# Editing a minibinder against ribosomal protein uS8

The target is small ribosomal subunit protein uS8, from bacteria.

Target sequence: MMTDPISDMLARIRNAALARHDRAEMPHSHVKQHIAAVLKAEGFLDDVRVSEGEGRKTLTLVMRYGRDRASAIDGVRRISAPGRRVYVRFDRIPRVRSGMGISILSTSRGVMTDRQAREQRVGGELLCEVW

Starting binder sequence: SEQEAEDRIMLAKLKRRYREVKQATEELEEKSGGREAFKGDVSELKKMVKVLEKLVKKAEKAPPSEFKAYLNKVQALIGKIQKKLDAAEERLAQ

Predicted structure:
């Protein structure tokens, strides 16, 4: 039983970045797709693709690298997890790496960044940090 | 090229910081409530953020030979804005 699909997603991202793979693949879910869309919009990924084969959907993240194949993603961290959920009000959302990174929240208005949540004055579940 | 890929990553980081200092300037304006003691600071910060916005847009369109120079200018201006924001926010908290 997969107990934390988001932790699995982050582990696959971390492993792909360390191995300098062009892509990270995982089973699709709407939550994963929304998180990936935020990562692409923030410049951490080159592309996000969903494909279907043999009745299964796959989410593919196209990894982004710079000089010497250094990943655009320096690190990822799971914050809220099964067994210890973390919720924050919009005015208490911490900044990540002095603004060089982001946190991603699940809110009543969707999955968004810490900056977007503060701007919209919505709180939510603090899913993860990416830098 | 490797340099272009690196420049895109740095630009993304600087755009995140630009959006943060813009948001902080708007918040300072709200918190100060239009008080005379802060009107000068808010006005100057808003002008600096507008200049920063233009620099970021120029960096997005710059040819590779000019890109580093724009990134340096963006970084420097963000630093100046942040320093001014920190000072103003400290005064406001008194």
């Amino acid at each position: 039983m997969m107990t934390d699909p988001i932790s699995d997603m982050l582990a696959r991202i971390r492993n792909a970045a360390l191995a300098r793979h062009d892509r990270a693949e995982m089973p699709h879910s709407h939550v994963k797709q929304h998180i990936a869309a935020v990562l692409k919009a923030e410049g951490f990924l080159d592309d996000v693709r969903v494909s279907e084969g043999e009745g299964r959907k796959t989410l593919t993240l196209v990894m982004r690298y710079g000089r010497d194949r250094a990943s655009a993603i320096d690190g990822v961290r799971r914050i809220s997890a099964p067994g210890r959920r973390v919720y924050v009000r919009f005015d208490r959302i911490p900044r990540v790496r002095s603004g060089m990174g982001i946190s991603i929240l699940s809110t009543s208005r969707g999955v968004m960044t810490d900056r977007q949540a503060r701007e919209q004055r919505v709180g939510g579940e603090l899913l993860c940090e990416v830098w | 090229s490797e340099q272009e890929a690196e420049d895109r990553i740095m630009l993304a980081k600087l755009k995140r910081r630009y959006r943060e200092v813009k948001q902080a300037t708007e918040e300072l304006e709200e918190k100060s409530g239009g008080r005379e003691a802060f009107k000068g600071d808010v006005s100057e910060l808003k002008k600096m953020v507008k200049v920063l916005e233009k620099l970021v847009k120029k960096a997005e369109k710059a040819p590779p030979s000019e890109f580093k120079a724009y990134l340096n200018k963006v970084q420097a201006l963000i630093g100046k804005i942040q320093k001014k924001l920190d000072a103003a926010e400290e005064r406001l908290a008194q």

Every structure and outcome here is a computational prediction, and none has been tested by experiment.

## Step 1: R8I

R8I probably leaves the binder holding the target far less tightly, according to the prediction. The comparison is with the baseline, the best design so far, which for now is the starting sequence.

Binder R8, on helix 1, forms a salt bridge with target D46 and lies against target R64 despite their shared positive charge. Isoleucine removes that repulsion but also gives up the bridge, and the variant has no reliable bound pose. The bridge seems to be worth more than the repulsion costs, and R8 stays.

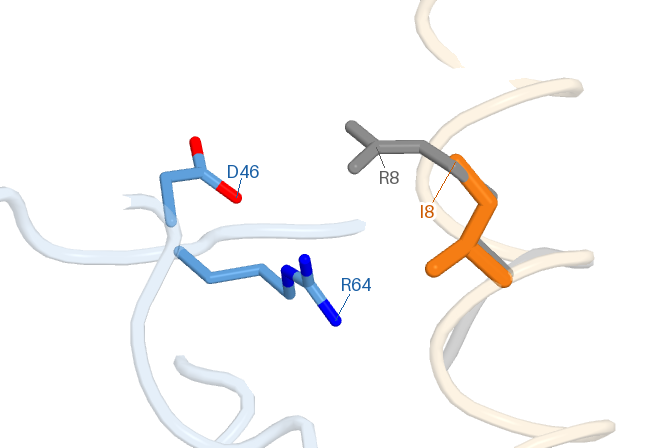
R8I beside target D46 and R64, with the old side chain in gray, the new one in orange and the target's residues in blue. Dashes in these pictures mark polar contacts in a single prediction; some don't hold up in repeat predictions, and the text doesn't count them.

## Step 2: K13H + E30D

Of the baseline and the K13H + E30D variant, the better predicted binder is the baseline, by a wide margin.

Both positions are on helix 1. Binder K13 rests against target M100, and binder E30 pairs with target R121. Histidine lacks lysine's long, flexible hydrocarbon stem, while aspartate keeps glutamate's charge with one carbon less of reach. Either change could cost a contact, but the variant cannot be placed with confidence, so the cause remains open.

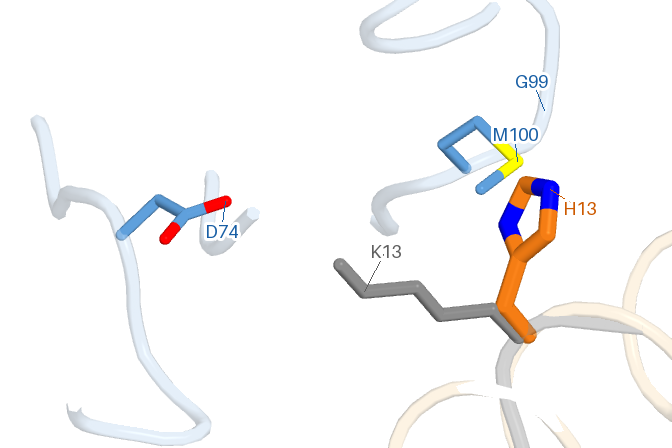
K13H, overlaid on the baseline pose, near target D74, G99 and M100.

## Step 3: K13Y + E30K

With K13Y + E30K, modelled binding drops sharply, and the baseline is retained.

Tyrosine brings a rigid ring to the spot where binder K13 meets target M100. Lysine at binder position 30 would turn the attraction to target R121 into repulsion. That reversal is a natural suspect, but with two simultaneous edits and no trustworthy pose, it cannot take the blame alone.

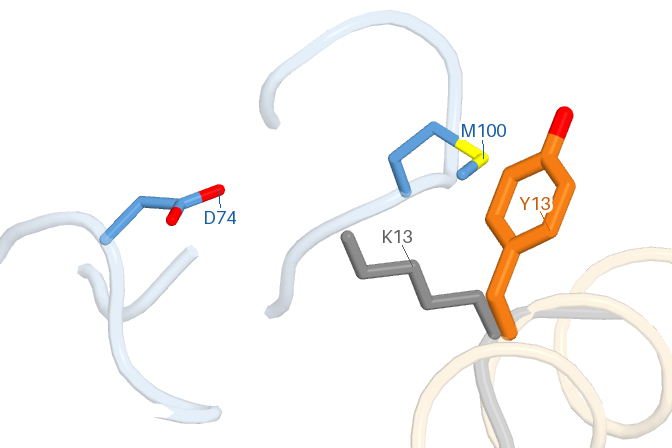
K13Y, laid onto the baseline pose, with target D74 and M100.

## Step 4: R16E + R19P

R16E + R19P makes predicted binding much weaker, so neither edit is kept.

Binder R16 hydrogen-bonds to the backbone of target E42 and M100 and leans on E42 and F44. Binder R19 forms a salt bridge with the same E42. Glutamate at 16 cannot donate arginine's hydrogen bonds and would put one acid beside another. Proline at 19 removes the positive charge and tends to distort a helix. Either could explain why no dependable pose emerges.

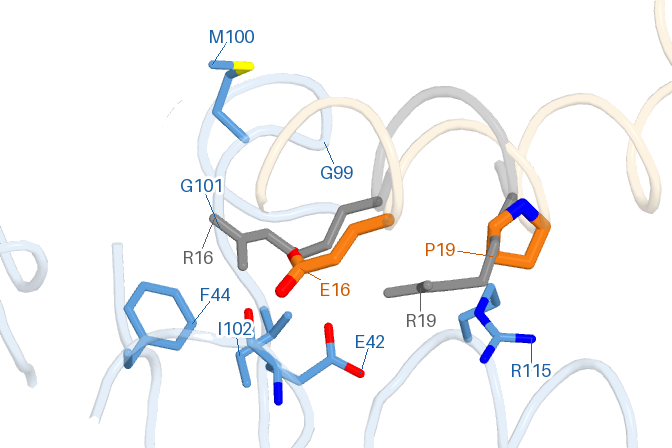
R16E + R19P, superimposed on the baseline pose, among target residues including E42, F44, M100 and R115.

## Step 5: R8P + I9K

For R8P + I9K, the computed effect on binding is strongly unfavorable.

Binder I9 nestles against target R64, Y65 and A72. Lysine would bring a positive charge into this contact, close to that of R64. Proline at 8 would meanwhile forfeit the bridge to target D46 and interrupt the helix's backbone hydrogen bonding. These are chemical inferences, since the variant's placement is uncertain. The baseline stands.

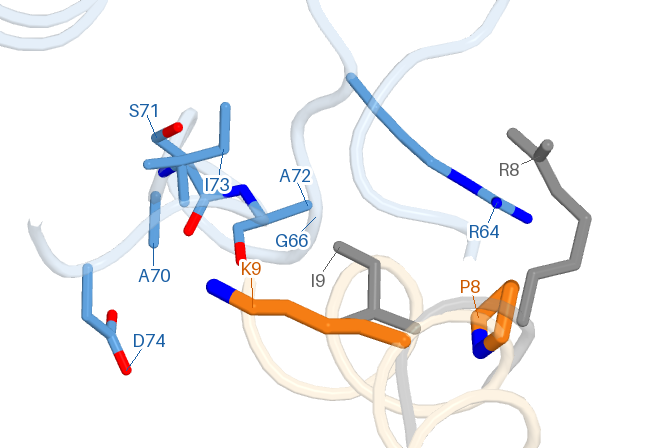
R8P + I9K, overlaid on the baseline pose, near target residues including R64, A70, A72 and D74.

## Step 6: R8D + I9T

R8D + I9T is expected to leave the binder attached far less tightly, and is set aside.

Aspartate at binder position 8 would face target D46 with the same charge. Threonine at 9 is branched like isoleucine but smaller and more polar, so it would offer less hydrophobic surface to target Y65 and A72. No convincing pose is available to show which matters more.

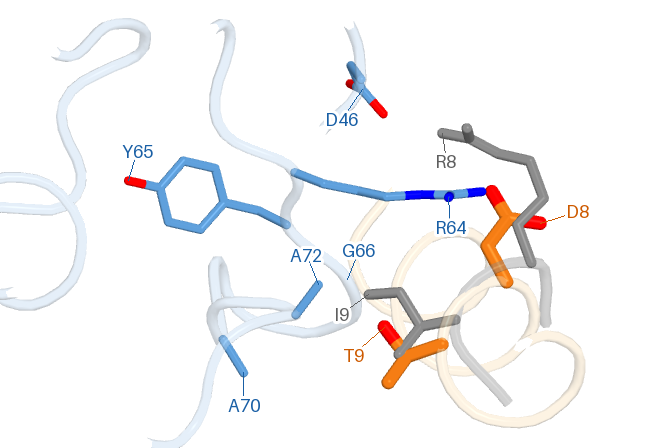
R8D + I9T, laid onto the baseline pose, with target residues including D46, R64, Y65 and A72.

## Step 7: E6I + E30L

Between the baseline and E6I + E30L, the prediction strongly prefers the baseline.

Binder E6 lies along target R67 and hydrogen-bonds to its backbone. At the other end of helix 1, E30 bridges to target R121. Hydrocarbon side chains can make neither polar link, so the helix plausibly loses a tether at each end. The variant has no well-defined position on the target.

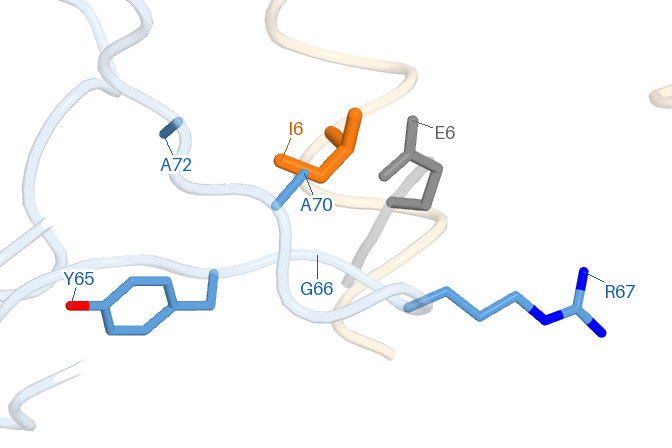
E6I next to target Y65, G66, R67, A70 and A72.

## Step 8: I9W

With I9W, computed binding falls steeply, and isoleucine stays.

This edit tests binder position 9 alone. Tryptophan is hydrophobic too, but much bulkier, and the variant yields no reliable pose. A reasonable reading is that the space against target R64, Y65 and A72 suits a compact side chain and cannot accommodate a double ring.

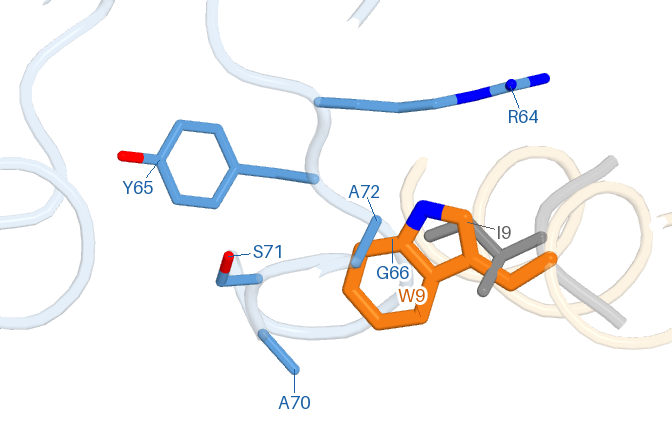
I9W, superimposed on the baseline pose, against target residues including R64, Y65 and A72.

## Step 9: E20D

E20D makes predicted binding much stronger, and this variant becomes the baseline.

Binder E20, midway along helix 1, touches target G99 but sits near the negative charge of target D114. The shorter aspartate keeps the G99 contact, is clear of D114 and forms a salt bridge with target R95. Exchanging a repulsion for an attraction likely explains the gain, which comes even though binder K13 loses its contact with target M100. Where a charge sits can matter as much as its sign.

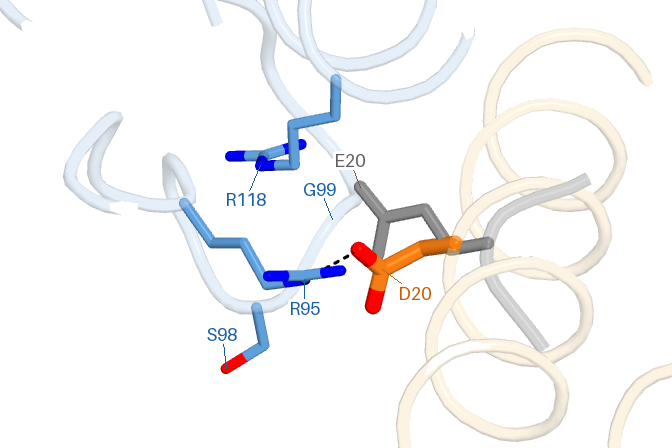
E20D with target R95, S98, G99 and R118.

## Step 10: E2N + R8M

The predicted verdict on E2N + R8M is unfavorable, so the baseline is unchanged.

Binder E2 sits near the like-charged target D68. Asparagine removes that repulsion but only grazes target R67. In this baseline, binder R8 merely brushes target R64, and methionine finds no lasting contact. Such faint contacts do not explain the loss.

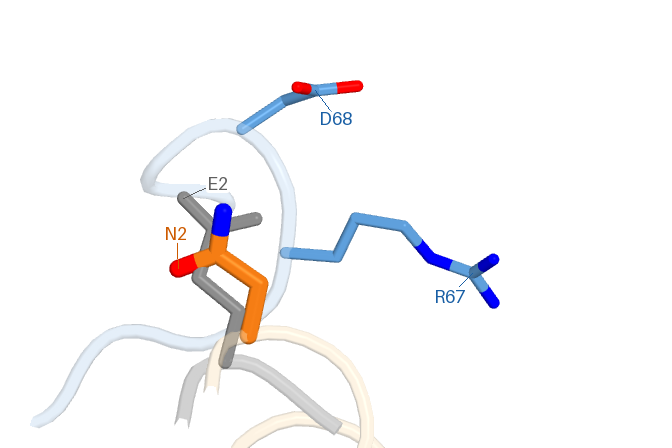
E2N near target R67 and D68.

## Step 11: Q3V + Q23Y

Q3V + Q23Y probably loosens the binder's grip a great deal, as modelled, and is not carried forward.

Binder Q3 hydrogen-bonds to target R67, whereas valine makes no stable contact. Binder Q23 lies against target R115 and R118, hydrogen-bonding to R118 and to the backbone of R115. Tyrosine keeps only the packing against R118. Binder R16 also stops leaning on target E42. The lost hydrogen bonds are a likely cause, though each edit's share is unknown.

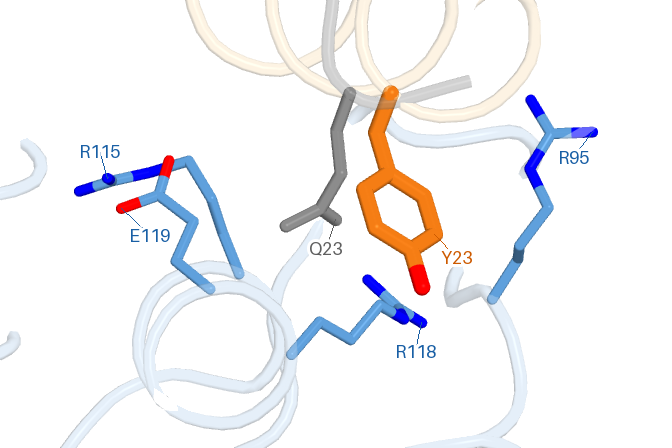
Q23Y among target R95, R115, R118 and E119.

## Step 12: Q23F

Of the baseline and Q23F, the baseline is predicted to bind better, so Q23 remains.

Phenylalanine rests on target R118 but makes neither of glutamine's hydrogen bonds. Binder K13 regains its contact with target M100, evidently without making up the difference. As a lone edit, this is the cleanest evidence that position 23 matters, and it suggests that a ring is a poor substitute for the amide.

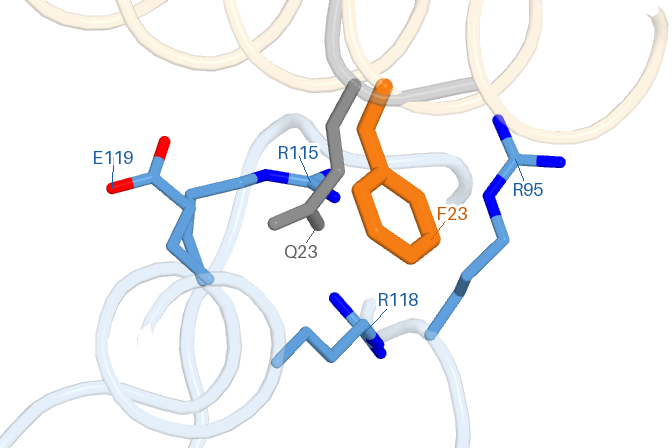
Q23F beside target R95, R115, R118 and E119.

## Step 13: Q3Y + Q23Y

With Q3Y + Q23Y, predicted binding drops far below that of the baseline, which is kept.

Tyrosine at binder position 3 loses the hydrogen bond to target R67 and finds no steady partner. Tyrosine at 23 again just leans on target R118. Both variants that replace the two glutamines fare worse than Q23F. This hints that Q3 contributes, although tyrosine and phenylalanine need not behave alike at 23.

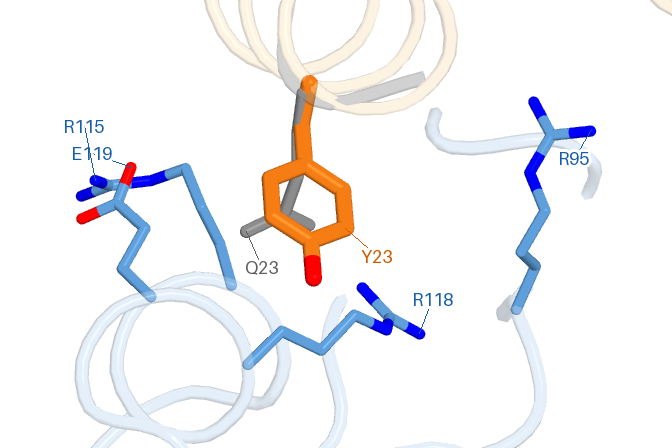
Q23Y with target R95, R115, R118 and E119.

## Step 14: E6D + R19L

E6D + R19L makes computed binding weaker, and the pair is dropped.

Aspartate at binder position 6 keeps the backbone hydrogen bond and packing with target R67, adds a salt bridge to it and touches target G66. Leucine at 19 still meets target R115, now without repulsion, but cannot bridge to target E42. Elsewhere, binder K13 and D20 gain packing against target M100 and R95, respectively. The missing E42 bridge may outweigh all these additions.

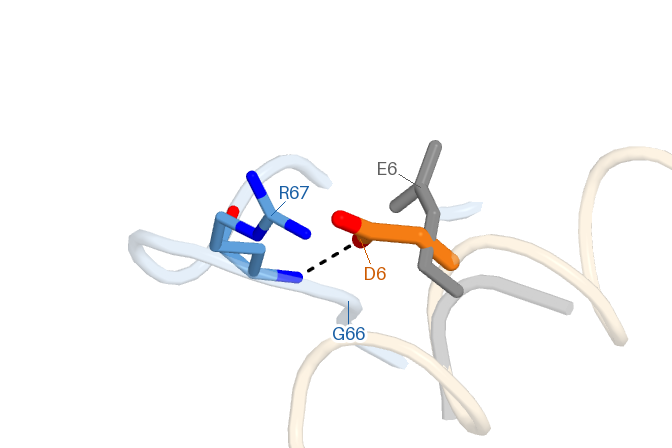
E6D beside target G66 and R67.

## Step 15: E6D + A24R

For E6D + A24R, the computed effect on binding is favorable, and both edits join E20D in the baseline.

Binder D6 makes the same contacts with target G66 and R67 as in step 14. Binder A24 scarcely reaches target R95, while arginine lies against it, despite their like charges. Binder Q23 also gains a hydrogen bond to R95.

Neither edit is tested alone, so the credit belongs to the pair. Since steps 14 and 15 share E6D, their difference traces to R19L, A24R or both.

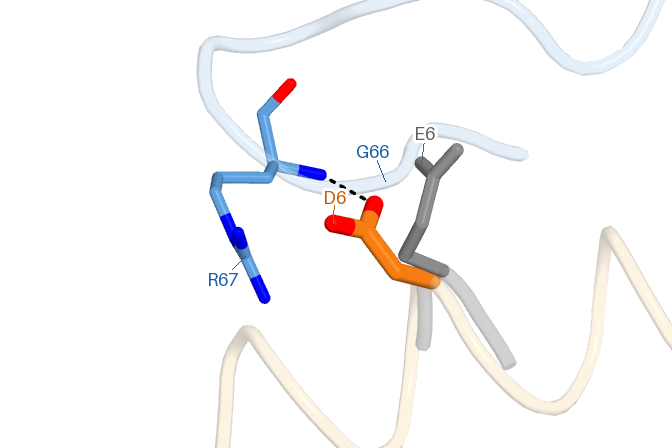
E6D with target G66 and R67.

## Step 16: D6S + R17M

D6S + R17M is expected to leave the binder holding on more tightly. The new baseline carries S6, M17, D20 and R24.

Serine gives up aspartate's packing and salt bridge but retains the hydrogen bond to the backbone of target R67, which may be the essential job at position 6. Methionine at 17 touches target M100 as arginine does, and its uncharged, hydrophobic chain plausibly suits that neighbor better. Binder K13 also returns to M100, and binder R8 no longer has its charge near target R64. Either edit, or both, could supply the gain.

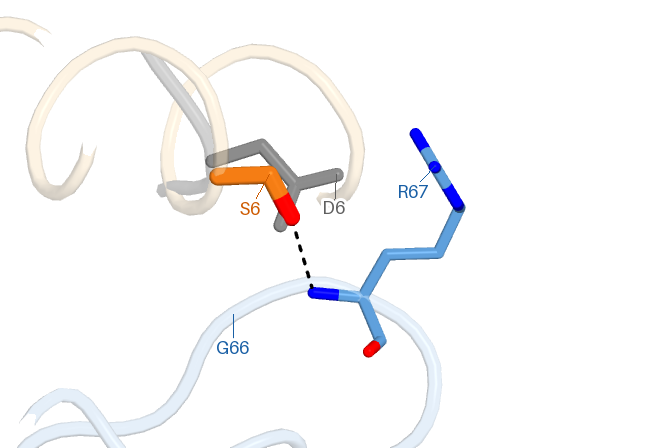
D6S next to target G66 and R67.

## Step 17: E2D + Q23E

Between the baseline and E2D + Q23E, the better modelled binder is the baseline.

Binder E2 only skims target G66 and R67, while aspartate settles against R67. Glutamate at 23 forms salt bridges with target R95 and R118 but loses glutamine's packing and backbone hydrogen bond with target R115. Glutamine can donate a hydrogen bond to a backbone carbonyl, and charged glutamate cannot. Every replacement tried at 23 loses this bond, which suggests it is important, though E2D may also contribute here.

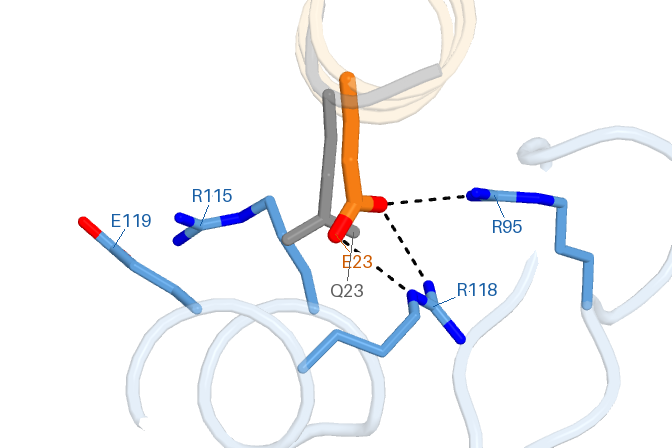
Q23E among target R95, R115, R118 and E119.

## Step 18: E2Y + Q82G

With E2Y + Q82G, predicted binding declines, and neither edit is adopted.

Tyrosine at binder position 2 grazes target G66 and R67 much as glutamate does. Binder Q82, on helix 3, hydrogen-bonds to the backbone of target S98, and glycine loses that contact. Glycine also tends to destabilize helices, making Q82G the likelier cause, although it is not tested separately.

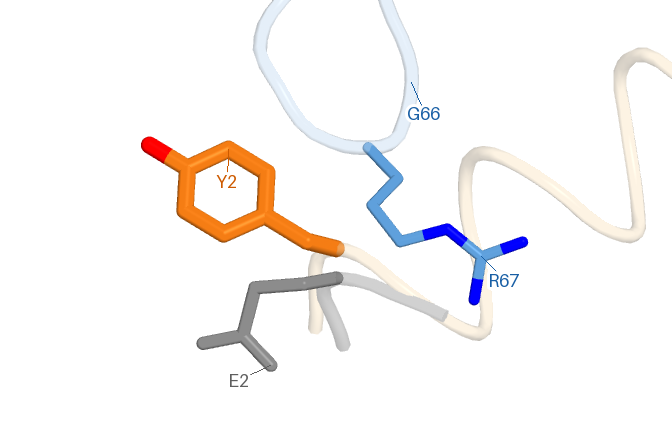
E2Y near target G66 and R67.

## What uS8 wants from a binder

The best design overall comes from step 16. Relative to the start it carries E6S + R17M + E20D + A24R, and it is predicted to bind far better, with a confidently modelled interface.

Final binder sequence: SEQEASDRIMLAKLKRMYRDVKQRTEELEEKSGGREAFKGDVSELKKMVKVLEKLVKKAEKAPPSEFKAYLNKVQALIGKIQKKLDAAEERLAQ

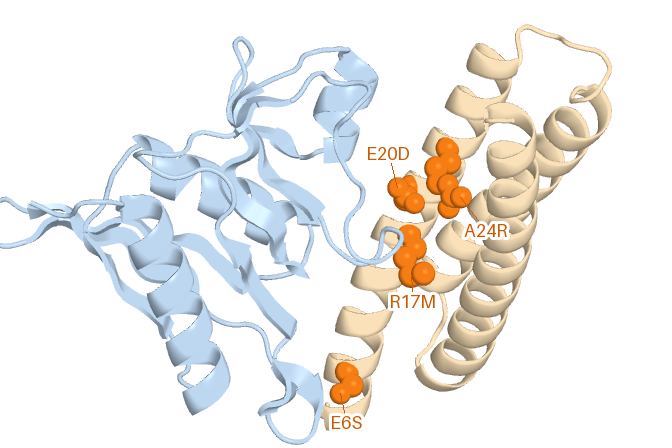
The whole final complex, with the target in pale blue, the binder in pale orange and the side chains that differ from the start as orange spheres.

The predictions favor an interface carried by helix 1, with several side chains that hydrogen-bond to the target's backbone. Binder S6 does this at target R67, R16 at E42 and M100, and Q23 at R115, while Q82 reaches from helix 3 to S98. Binder Q3 adds a further hydrogen bond to target R67.

They also favor well-placed charges. The clearest case is a short acid at binder position 20, paired with target R95 and away from target D114. Binder E27 bridges to R95 too, with binder R24 packed against that same residue. The best design keeps a positive side chain at 19 for target E42 and glutamate at 30 for target R121. For packing, it uses compact isoleucine at 9 against target R64, Y65 and A72, and the flexible K13 and M17 against target M100.

The predictions disfavor a bulky ring at binder position 9, aromatic residues at 23 and, at least in the starting design, isoleucine in place of R8. With less certainty, because the edits come in pairs, they argue against reversing salt-bridged charges, putting proline or glycine in the helices, and trading a backbone hydrogen bond for extra salt bridges.